A tyrosine on one strand of the target stands out at this site, which it shares with a leucine and a pair of acidic side chains. The target is a DUF3060 domain-containing protein from Mycobacteriaceae, and the binder is a nanobody. Every structure and binding outcome here is computed, not measured.

Target sequence: MPPGSTFSVSGTHKQVAVYCDECSVNVSGVSNTVEILGNCDTLTVSGVENAVTVDTAVKIGVSGFDNRVTYHSGEPDVSKSGNNNTVQQG

Starting nanobody, numbered sequentially rather than by an antibody scheme: QVQLVESGGGVVQPGRSLRLSCAASGFTSEPFAMGWYRQAPGKQRELVARIIIRIGKINYADSVKGRFTISRDNSKNTMYLQMNSLKPEDTAVYYCAAWALVSPGLLYTHWGQGTQVTVSS

Structure prediction before any mutation:
Amino acid sequence: MPPGSTFSVSGTHKQVAVYCDECSVNVSGVSNTVEILGNCDTLTVSGVENAVTVDTAVKIGVSGFDNRVTYHSGEPDVSKSGNNNTVQQG
Amino acid sequence: QVQLVESGGGVVQPGRSLRLSCAASGFTSEPFAMGWYRQAPGKQRELVARIIIRIGKINYADSVKGRFTISRDNSKNTMYLQMNSLKPEDTAVYYCAAWALVSPGLLYTHWGQGTQVTVSS
């Protein structure tokens, strides 16, 4: 995904891999598994039981329920709301 | 068709080394990325190491940094994972993965069958 572009994942039980070069990614829906290779500008996760992995991100926002976000490196600006959401380095 | 075949797994004592190999065939063009995942019983599959081939960027899981090294032999289309200083926590099935570009930004993930690594005394 080129800089400034947006990629969105919605639906149920989808498995998606994307390459991001300073793009934005929105993940919503239920029980989706998303792997983001590269550097994301803004990652937004909402919905229920989504699992999202990103190499690096500038901003990470998580809302909804039971979502898990993992970033591999960097120091993202993290905001969380909702219930039982996690954002951690791994 | 794309095929990824892992080899090099086995049973070893803690502190020893293993080298995993992944032979890739059937790609019409060079993969976008290649890497290793592992899955221990009762746990989710996790990234161990990945190369984004076009730009040469390598990512390692924190738990393996300094101990594991990913590399490629482009002339033989083979990827390796050198695993040093093995710990019982490294016990898992190790999977080779390759990502092919489907459309701008979108990737398709190919998986190997996996090779067992068991670290126990």

In the starting model, CDR3 lies along that strand, with binder Gly105 and Leu107 making backbone hydrogen bonds to target Tyr19 and Ala17. From CDR2, Arg50 reaches the target's acidic pair, Glu35 and Asp55. All edits are to the binder.

## Step 1: Leu101

With threonine in place of Leu101, predicted binding is essentially unaltered. Neither side chain makes a lasting contact with the target from this CDR3 position, which probably explains the indifference. The starting design remains the current lead.

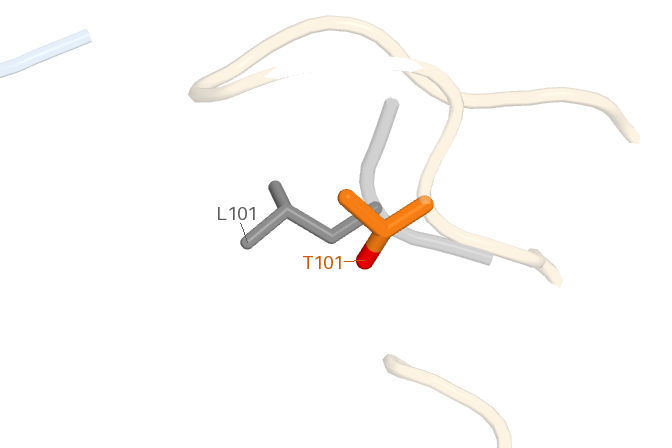
Threonine in place of Leu101, old side chain gray and new orange, with no target residue (blue in the close-ups) near enough to draw. In every panel, a dashed line is a polar contact in that particular model; some don't hold up in repeat predictions, and the text doesn't count them.

## Step 2: Phe32

Tyrosine in place of Phe32 weakens the modelled interaction, and is dropped. The CDR1 ring keeps target Tyr19 and adds Leu37, while binder Asn59 picks up target Asp55. Binder Leu101 also moves onto Tyr19 as Ile52 leaves it. The new hydroxyl may disturb local packing, but the contacts give no clear reason for the loss.

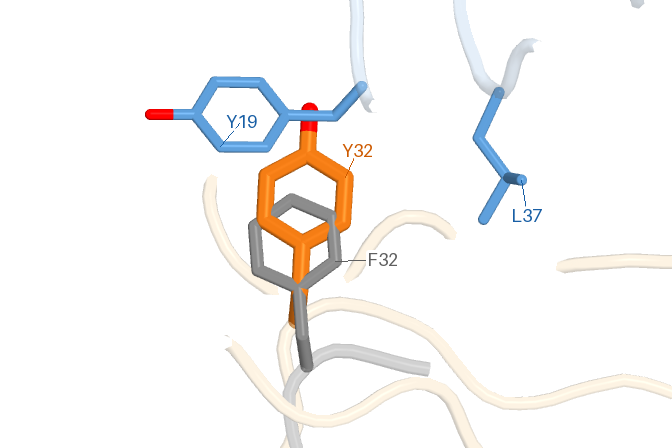
Tyrosine in place of Phe32, with target Tyr19 and Leu37.

## Step 3: Ala33, Arg50, Lys57 and Leu107

For valine in place of Ala33, leucine in place of Arg50, histidine in place of Lys57 and phenylalanine in place of Leu107, the prediction is a large decrease in binding. The variant cannot be placed reliably, so only the old contacts are known. Arg50 forms salt bridges to target Glu35 and Asp55, Leu107 nestles against target Ala17, Val18, Tyr19 and Leu37, Lys57 hydrogen-bonds to target Asn39, and Ala33 grazes Leu37. Losing the salt bridges is one plausible cause among several.

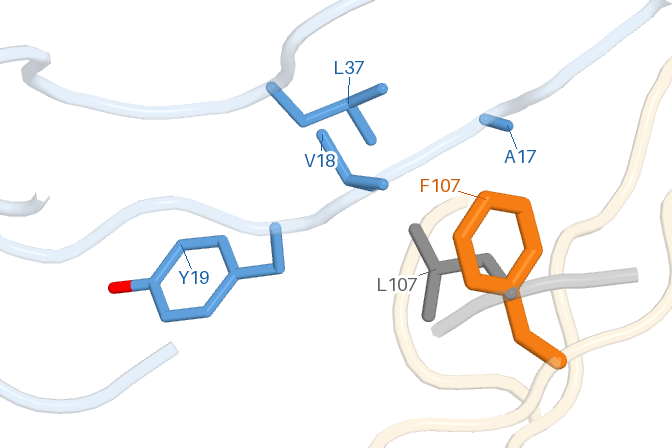
Phenylalanine in place of Leu107, overlaid on the earlier pose, with target Ala17, Val18, Tyr19 and Leu37.

## Step 4: Trp99

The edit is tyrosine in place of Trp99, and the predicted hold is tighter. In CDR3, tryptophan rests only on target Leu37. The smaller ring also lies against target Ala17 and Glu35 and hydrogen-bonds to the latter, suggesting that it fits this surface better. This becomes the current lead.

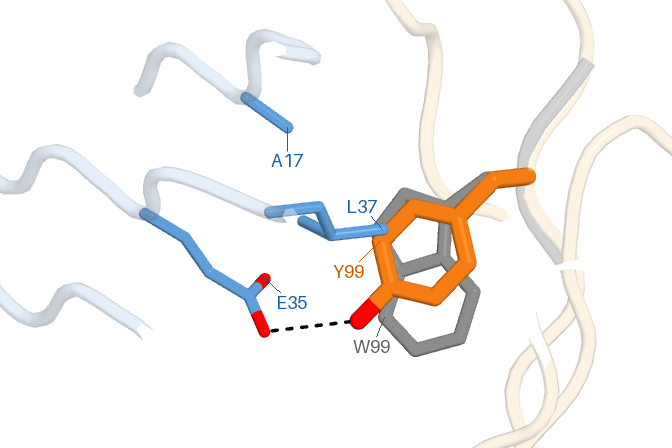
Tyrosine in place of Trp99, with target Ala17, Glu35 and Leu37.

## Step 5: Ile55, Tyr99, Ala100 and Ser103

With threonine in place of Ile55, phenylalanine in place of Tyr99, threonine in place of Ala100 and arginine in place of Ser103, predicted binding is enhanced. Phe99 keeps target Ala17 and Leu37 but gives up Glu35, so that hydrogen bond appears dispensable. Neither threonine has a steady partner, and Arg103 only brushes target Phe7.

In the framework, Tyr37 now packs against target Glu35, and Asp62 meets target Gly90 through packing and a backbone hydrogen bond. Binder Ile52 loses target Tyr19. No single edit can take the credit, and all four pass into the current lead.

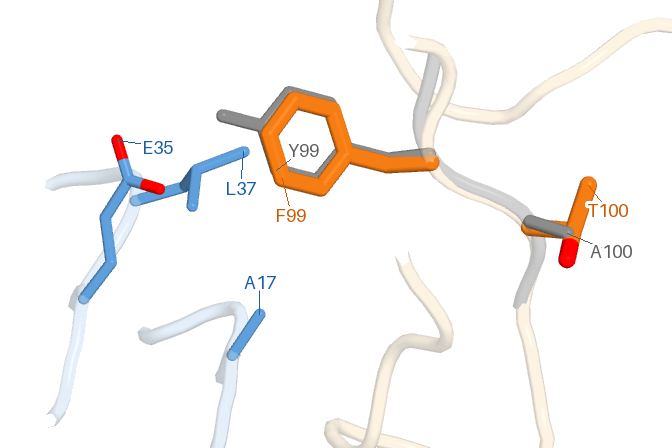
Phenylalanine in place of Tyr99 and threonine in place of Ala100, with target Ala17, Glu35 and Leu37.

## Step 6: Ile52 and Tyr108

Tyrosine in place of Ile52, with glutamate in place of Tyr108, greatly weakens the predicted interaction. In CDR2, Tyr52 retains the isoleucine's contact with target Leu37 and adds hydrogen bonds to target Asp55 and the Gly38 backbone. Binder Phe99 gains Glu35, Asn59 loses Asp55, and position 108 has no steady contact either way. These shifts hardly explain such a loss, though extra negative charge near an acidic site may contribute. Neither edit is kept.

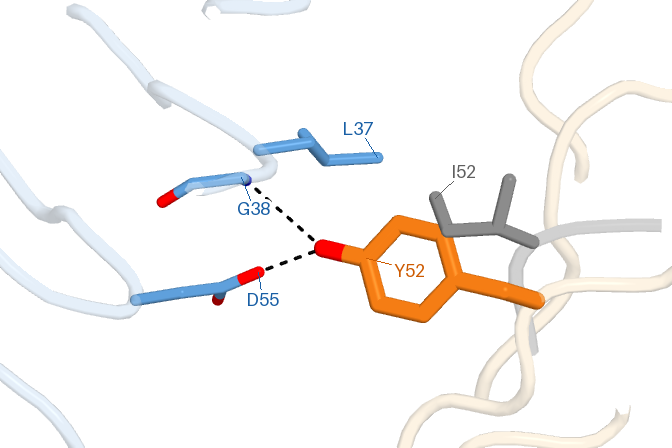
Tyrosine in place of Ile52, with target Leu37, Gly38 and Asp55.

## Step 7: Leu107

For asparagine in place of Leu107, computed binding shows a large decrease. No trustworthy pose remains. Leucine covers the largely hydrophobic patch of target Ala17, Val18, Tyr19 and Leu37 while its backbone pairs with Ala17. Asparagine is similar in size but polar, so the likely cost is burying an amide against nonpolar surface. Leucine stays.

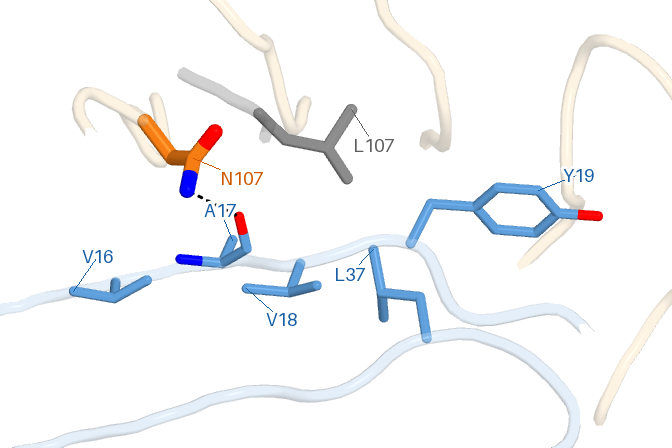
Asparagine in place of Leu107, with target Val16, Ala17, Val18, Tyr19 and Leu37.

## Step 8: Arg50

Put tyrosine in place of Arg50, and the modelled hold is far looser. Tyrosine still lies on target Leu37 and hydrogen-bonds to target Asp55 and the Gly38 backbone. Binder Asn59 gains a hydrogen bond to Asp55, while Ile52 loses Leu37. Both salt bridges are gone, however, and neutral hydrogen bonds apparently cannot replace a positive charge shared between two carboxylates. Arginine stays.

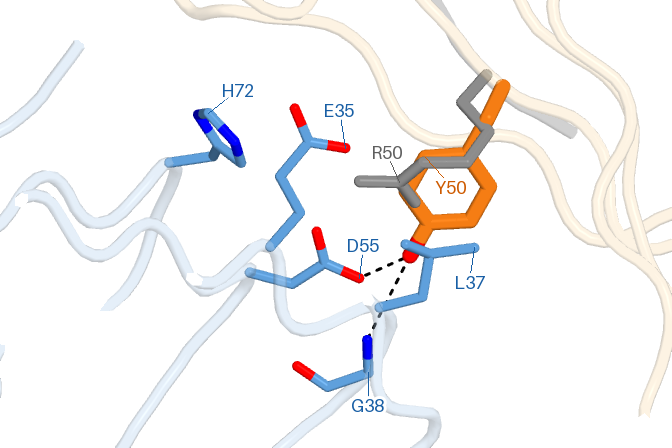
Tyrosine in place of Arg50, with target Glu35, Leu37, Gly38, Asp55 and His72.

## Step 9: Arg50 and Leu106

With asparagine in place of Arg50 and methionine in place of Leu106, predicted binding is sharply reduced. The complex is too uncertain to show whether methionine keeps the leucine's contact with target Phe7. Asparagine is short and uncharged, so the lost salt bridges are the likelier cause.

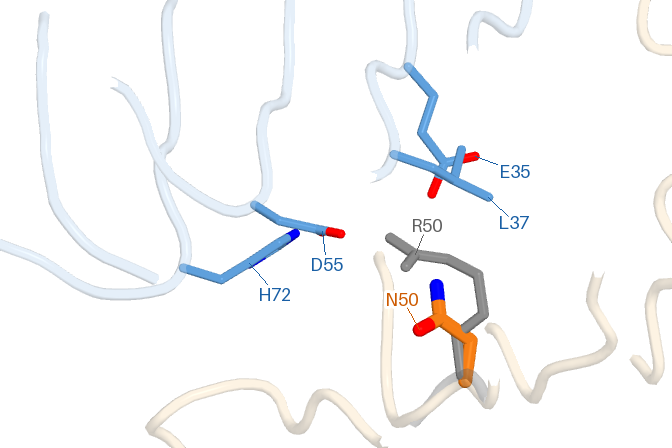
Asparagine in place of Arg50, overlaid on the earlier pose, with target Glu35, Leu37, Asp55 and His72.

## Step 10: Arg50, Asn59, Arg103 and Thr109

Together, isoleucine in place of Arg50, glutamate in place of Asn59, leucine in place of Arg103 and isoleucine in place of Thr109 severely weaken the computed interaction. No reliable pose emerges. In the current lead, Arg103 and Thr109 only skim the target, whereas Arg50 and Asn59 both meet its Asp55. Removing a positive charge there and adding a negative one could well be repulsive.

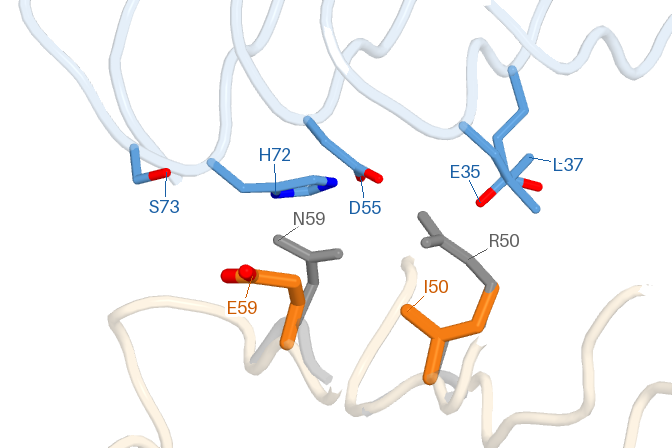
Isoleucine in place of Arg50 and glutamate in place of Asn59, overlaid on the earlier pose, with target Glu35, Leu37, Asp55, His72 and Ser73.

## Step 11: Ile52 and Leu107

For leucine in place of Ile52 and aspartate in place of Leu107, the prediction is a steep decrease in binding. The binder has no convincing placement. The first edit is a conservative one beside target Leu37, while the second would put a charge on the hydrophobic patch. Given step 7, aspartate is the stronger suspect.

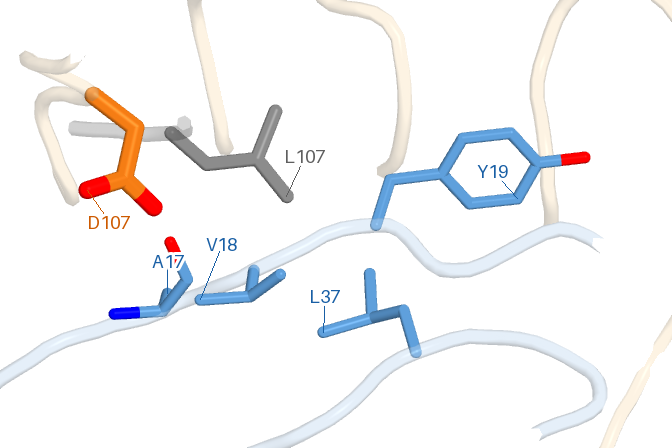
Aspartate in place of Leu107, overlaid on the earlier pose, with target Ala17, Val18, Tyr19 and Leu37.

## Step 12: Phe32, Arg50, Asn59 and Thr109

The edits are methionine in place of Phe32, alanine in place of Arg50, arginine in place of Asn59 and valine in place of Thr109, and the expected hold is much looser. Without a dependable pose, methionine's fit against target Tyr19 is unknown. Alanine cannot bridge the target's acids, and an arginine at binder position 59 does not rescue this combination, hinting that the location of the charge matters.

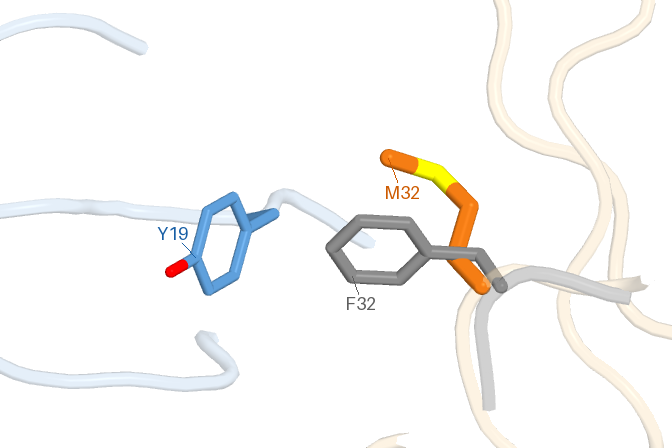
Methionine in place of Phe32, overlaid on the earlier pose, with target Tyr19.

## Step 13: Arg50, Asn59, Phe99 and Leu106

With phenylalanine in place of Arg50, leucine in place of Asn59, proline in place of Phe99 and glycine in place of Leu106, predicted binding is greatly reduced. The pose is unresolved. The target's acids would face nonpolar side chains, and CDR3 gives up groups that cover target Ala17, Leu37 and Phe7. Any of these losses could contribute.

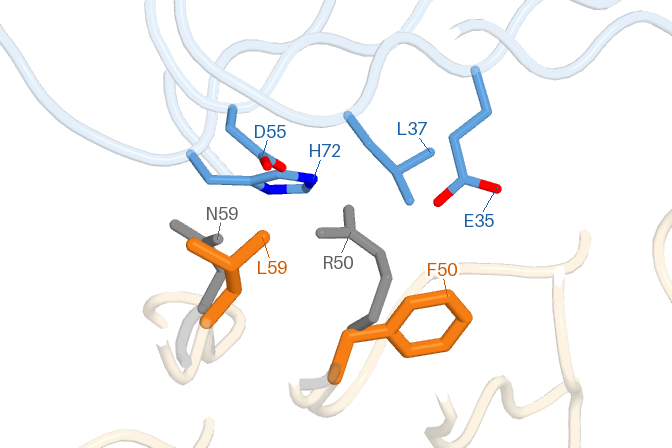
Phenylalanine in place of Arg50 and leucine in place of Asn59, overlaid on the earlier pose, with target Glu35, Leu37, Asp55 and His72.

## Step 14: Phe32, Ile52, Leu106 and Leu107

Tyrosine in place of Phe32, histidine in place of Ile52, tryptophan in place of Leu106 and tyrosine in place of Leu107 make the modelled interaction far weaker. Arg50 survives, yet no credible pose does. The old residues cover the target around Phe7, Tyr19 and Leu37, where bulkier or more polar rings may fit poorly, and Tyr32 is already unfavorable alone in step 2. The current lead is still the design from step 5.

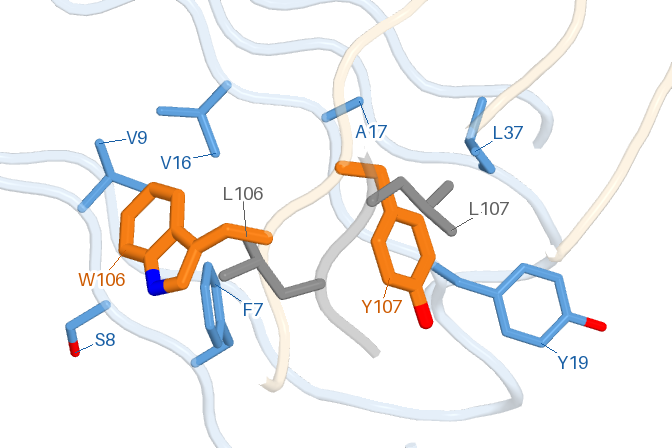
Tyrosine in place of Leu107 and tryptophan in place of Leu106, with target residues including Phe7, Ala17, Tyr19 and Leu37.

## Step 15: Phe32 and Ile52

For leucine in place of Phe32 and phenylalanine in place of Ile52, computed binding shows an increase. Leu32 maintains contact with target Tyr19, and Phe52 spans both Tyr19 and Leu37, where isoleucine reaches only Leu37. The smaller CDR1 residue may make room for the CDR2 ring, although neither edit is tested alone. Both enter the current lead.

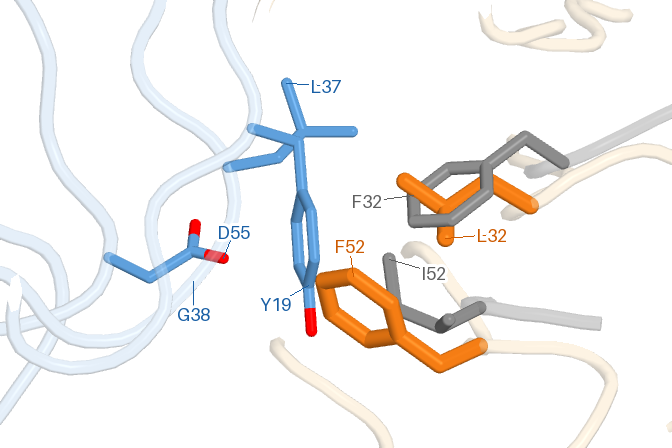
Phenylalanine in place of Ile52 and leucine in place of Phe32, with target Tyr19, Leu37, Gly38 and Asp55.

## Step 16: Thr109

Put proline in place of Thr109, and the predicted hold is about the same. Threonine only grazes target Ala17 and proline makes no lasting contact, so little seems to be at stake at this CDR3 position. The edit is not kept.

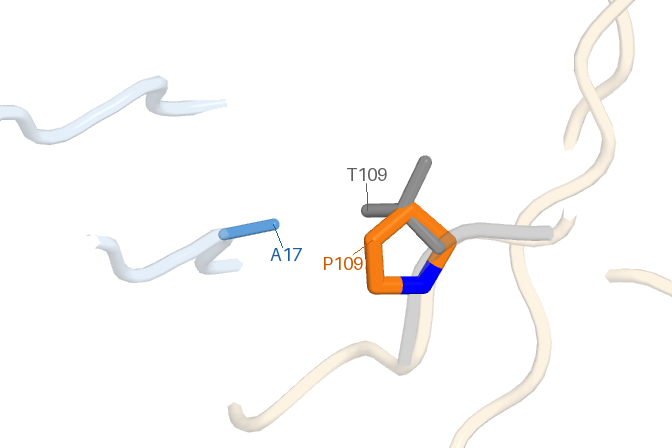
Proline in place of Thr109, with target Ala17.

## Step 17: Arg50, Phe52, Asn59 and Gly105

With glutamate in place of Arg50, methionine in place of Phe52, serine in place of Asn59 and aspartate in place of Gly105, predicted binding is drastically reduced. The variant cannot be positioned with confidence. Glutamate would face target Glu35 and Asp55, making repulsion likely, and a side chain at binder position 105 might also upset the backbone pairing with target Tyr19.

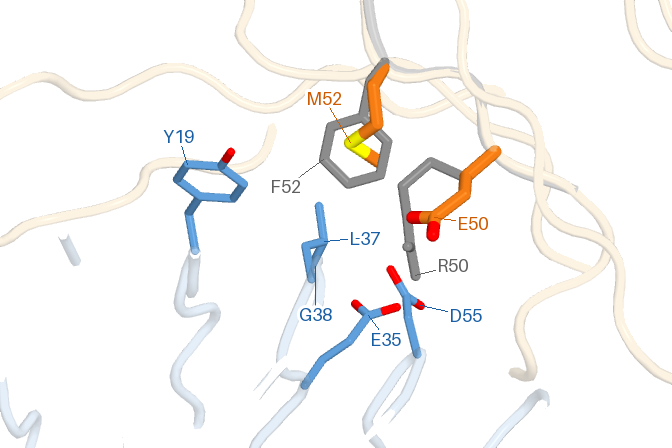
Glutamate in place of Arg50 and methionine in place of Phe52, overlaid on the earlier pose, with target Tyr19, Glu35, Leu37, Gly38 and Asp55.

## Step 18: Asn59

Glutamine in place of Asn59 leaves the predicted interaction much as it is. The longer CDR2 amide keeps target Asp55 and also reaches target His72, but the added contact brings no evident benefit. The current lead stands.

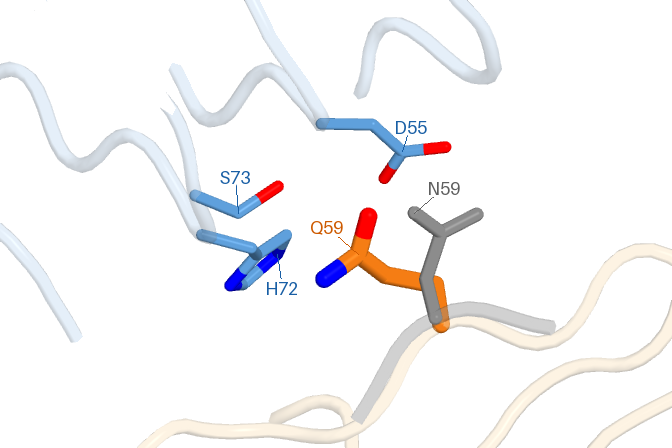
Glutamine in place of Asn59, with target Asp55, His72 and Ser73.

## What the target asks of a binder

The best design is the one from step 15, predicted to bind far better than the start and with a confidently modelled interface. It carries Leu32, Phe52, Thr55, Phe99, Thr100 and Arg103.

Final sequence: QVQLVESGGGVVQPGRSLRLSCAASGFTSEPLAMGWYRQAPGKQRELVARIFIRTGKINYADSVKGRFTISRDNSKNTMYLQMNSLKPEDTAVYYCAAFTLVRPGLLYTHWGQGTQVTVSS

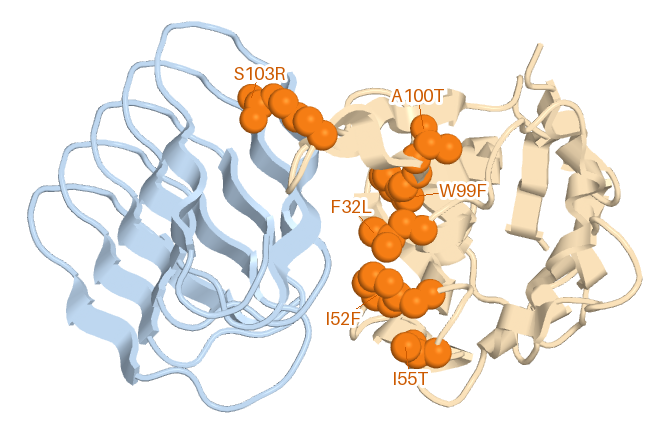
The final complex, target pale blue and binder pale orange, with side chains that differ from the start as orange spheres.

The predictions favor two anchors on the binder, each supported by a single edit: arginine at 50, bridging target Glu35 and Asp55, and leucine at 107, covering target Ala17, Val18, Tyr19 and Leu37. The best design also preserves the backbone pairing of binder Gly105 and Leu107 with the target strand, and Leu106 against target Phe7. Framework Tyr37, Leu47 and Asp62 meet target Glu35, His72 and Gly90 respectively, though no edit tests them.

Around the anchors, the predictions favor well-fitted hydrophobic side chains: tyrosine or phenylalanine rather than tryptophan at binder position 99, and leucine at 32 paired with phenylalanine at 52. Positions 59, 101 and 109 each tolerate the one substitution tried there alone. What they advise against is replacing Arg50, making 107 polar or charged, and putting tyrosine at 32. Aromatic rings at 107 and added acidic residues also fare badly, but only ever appear alongside other edits. Extra hydrogen bonds, in these models, do not make up for losing the salt bridges to the target's acidic pair.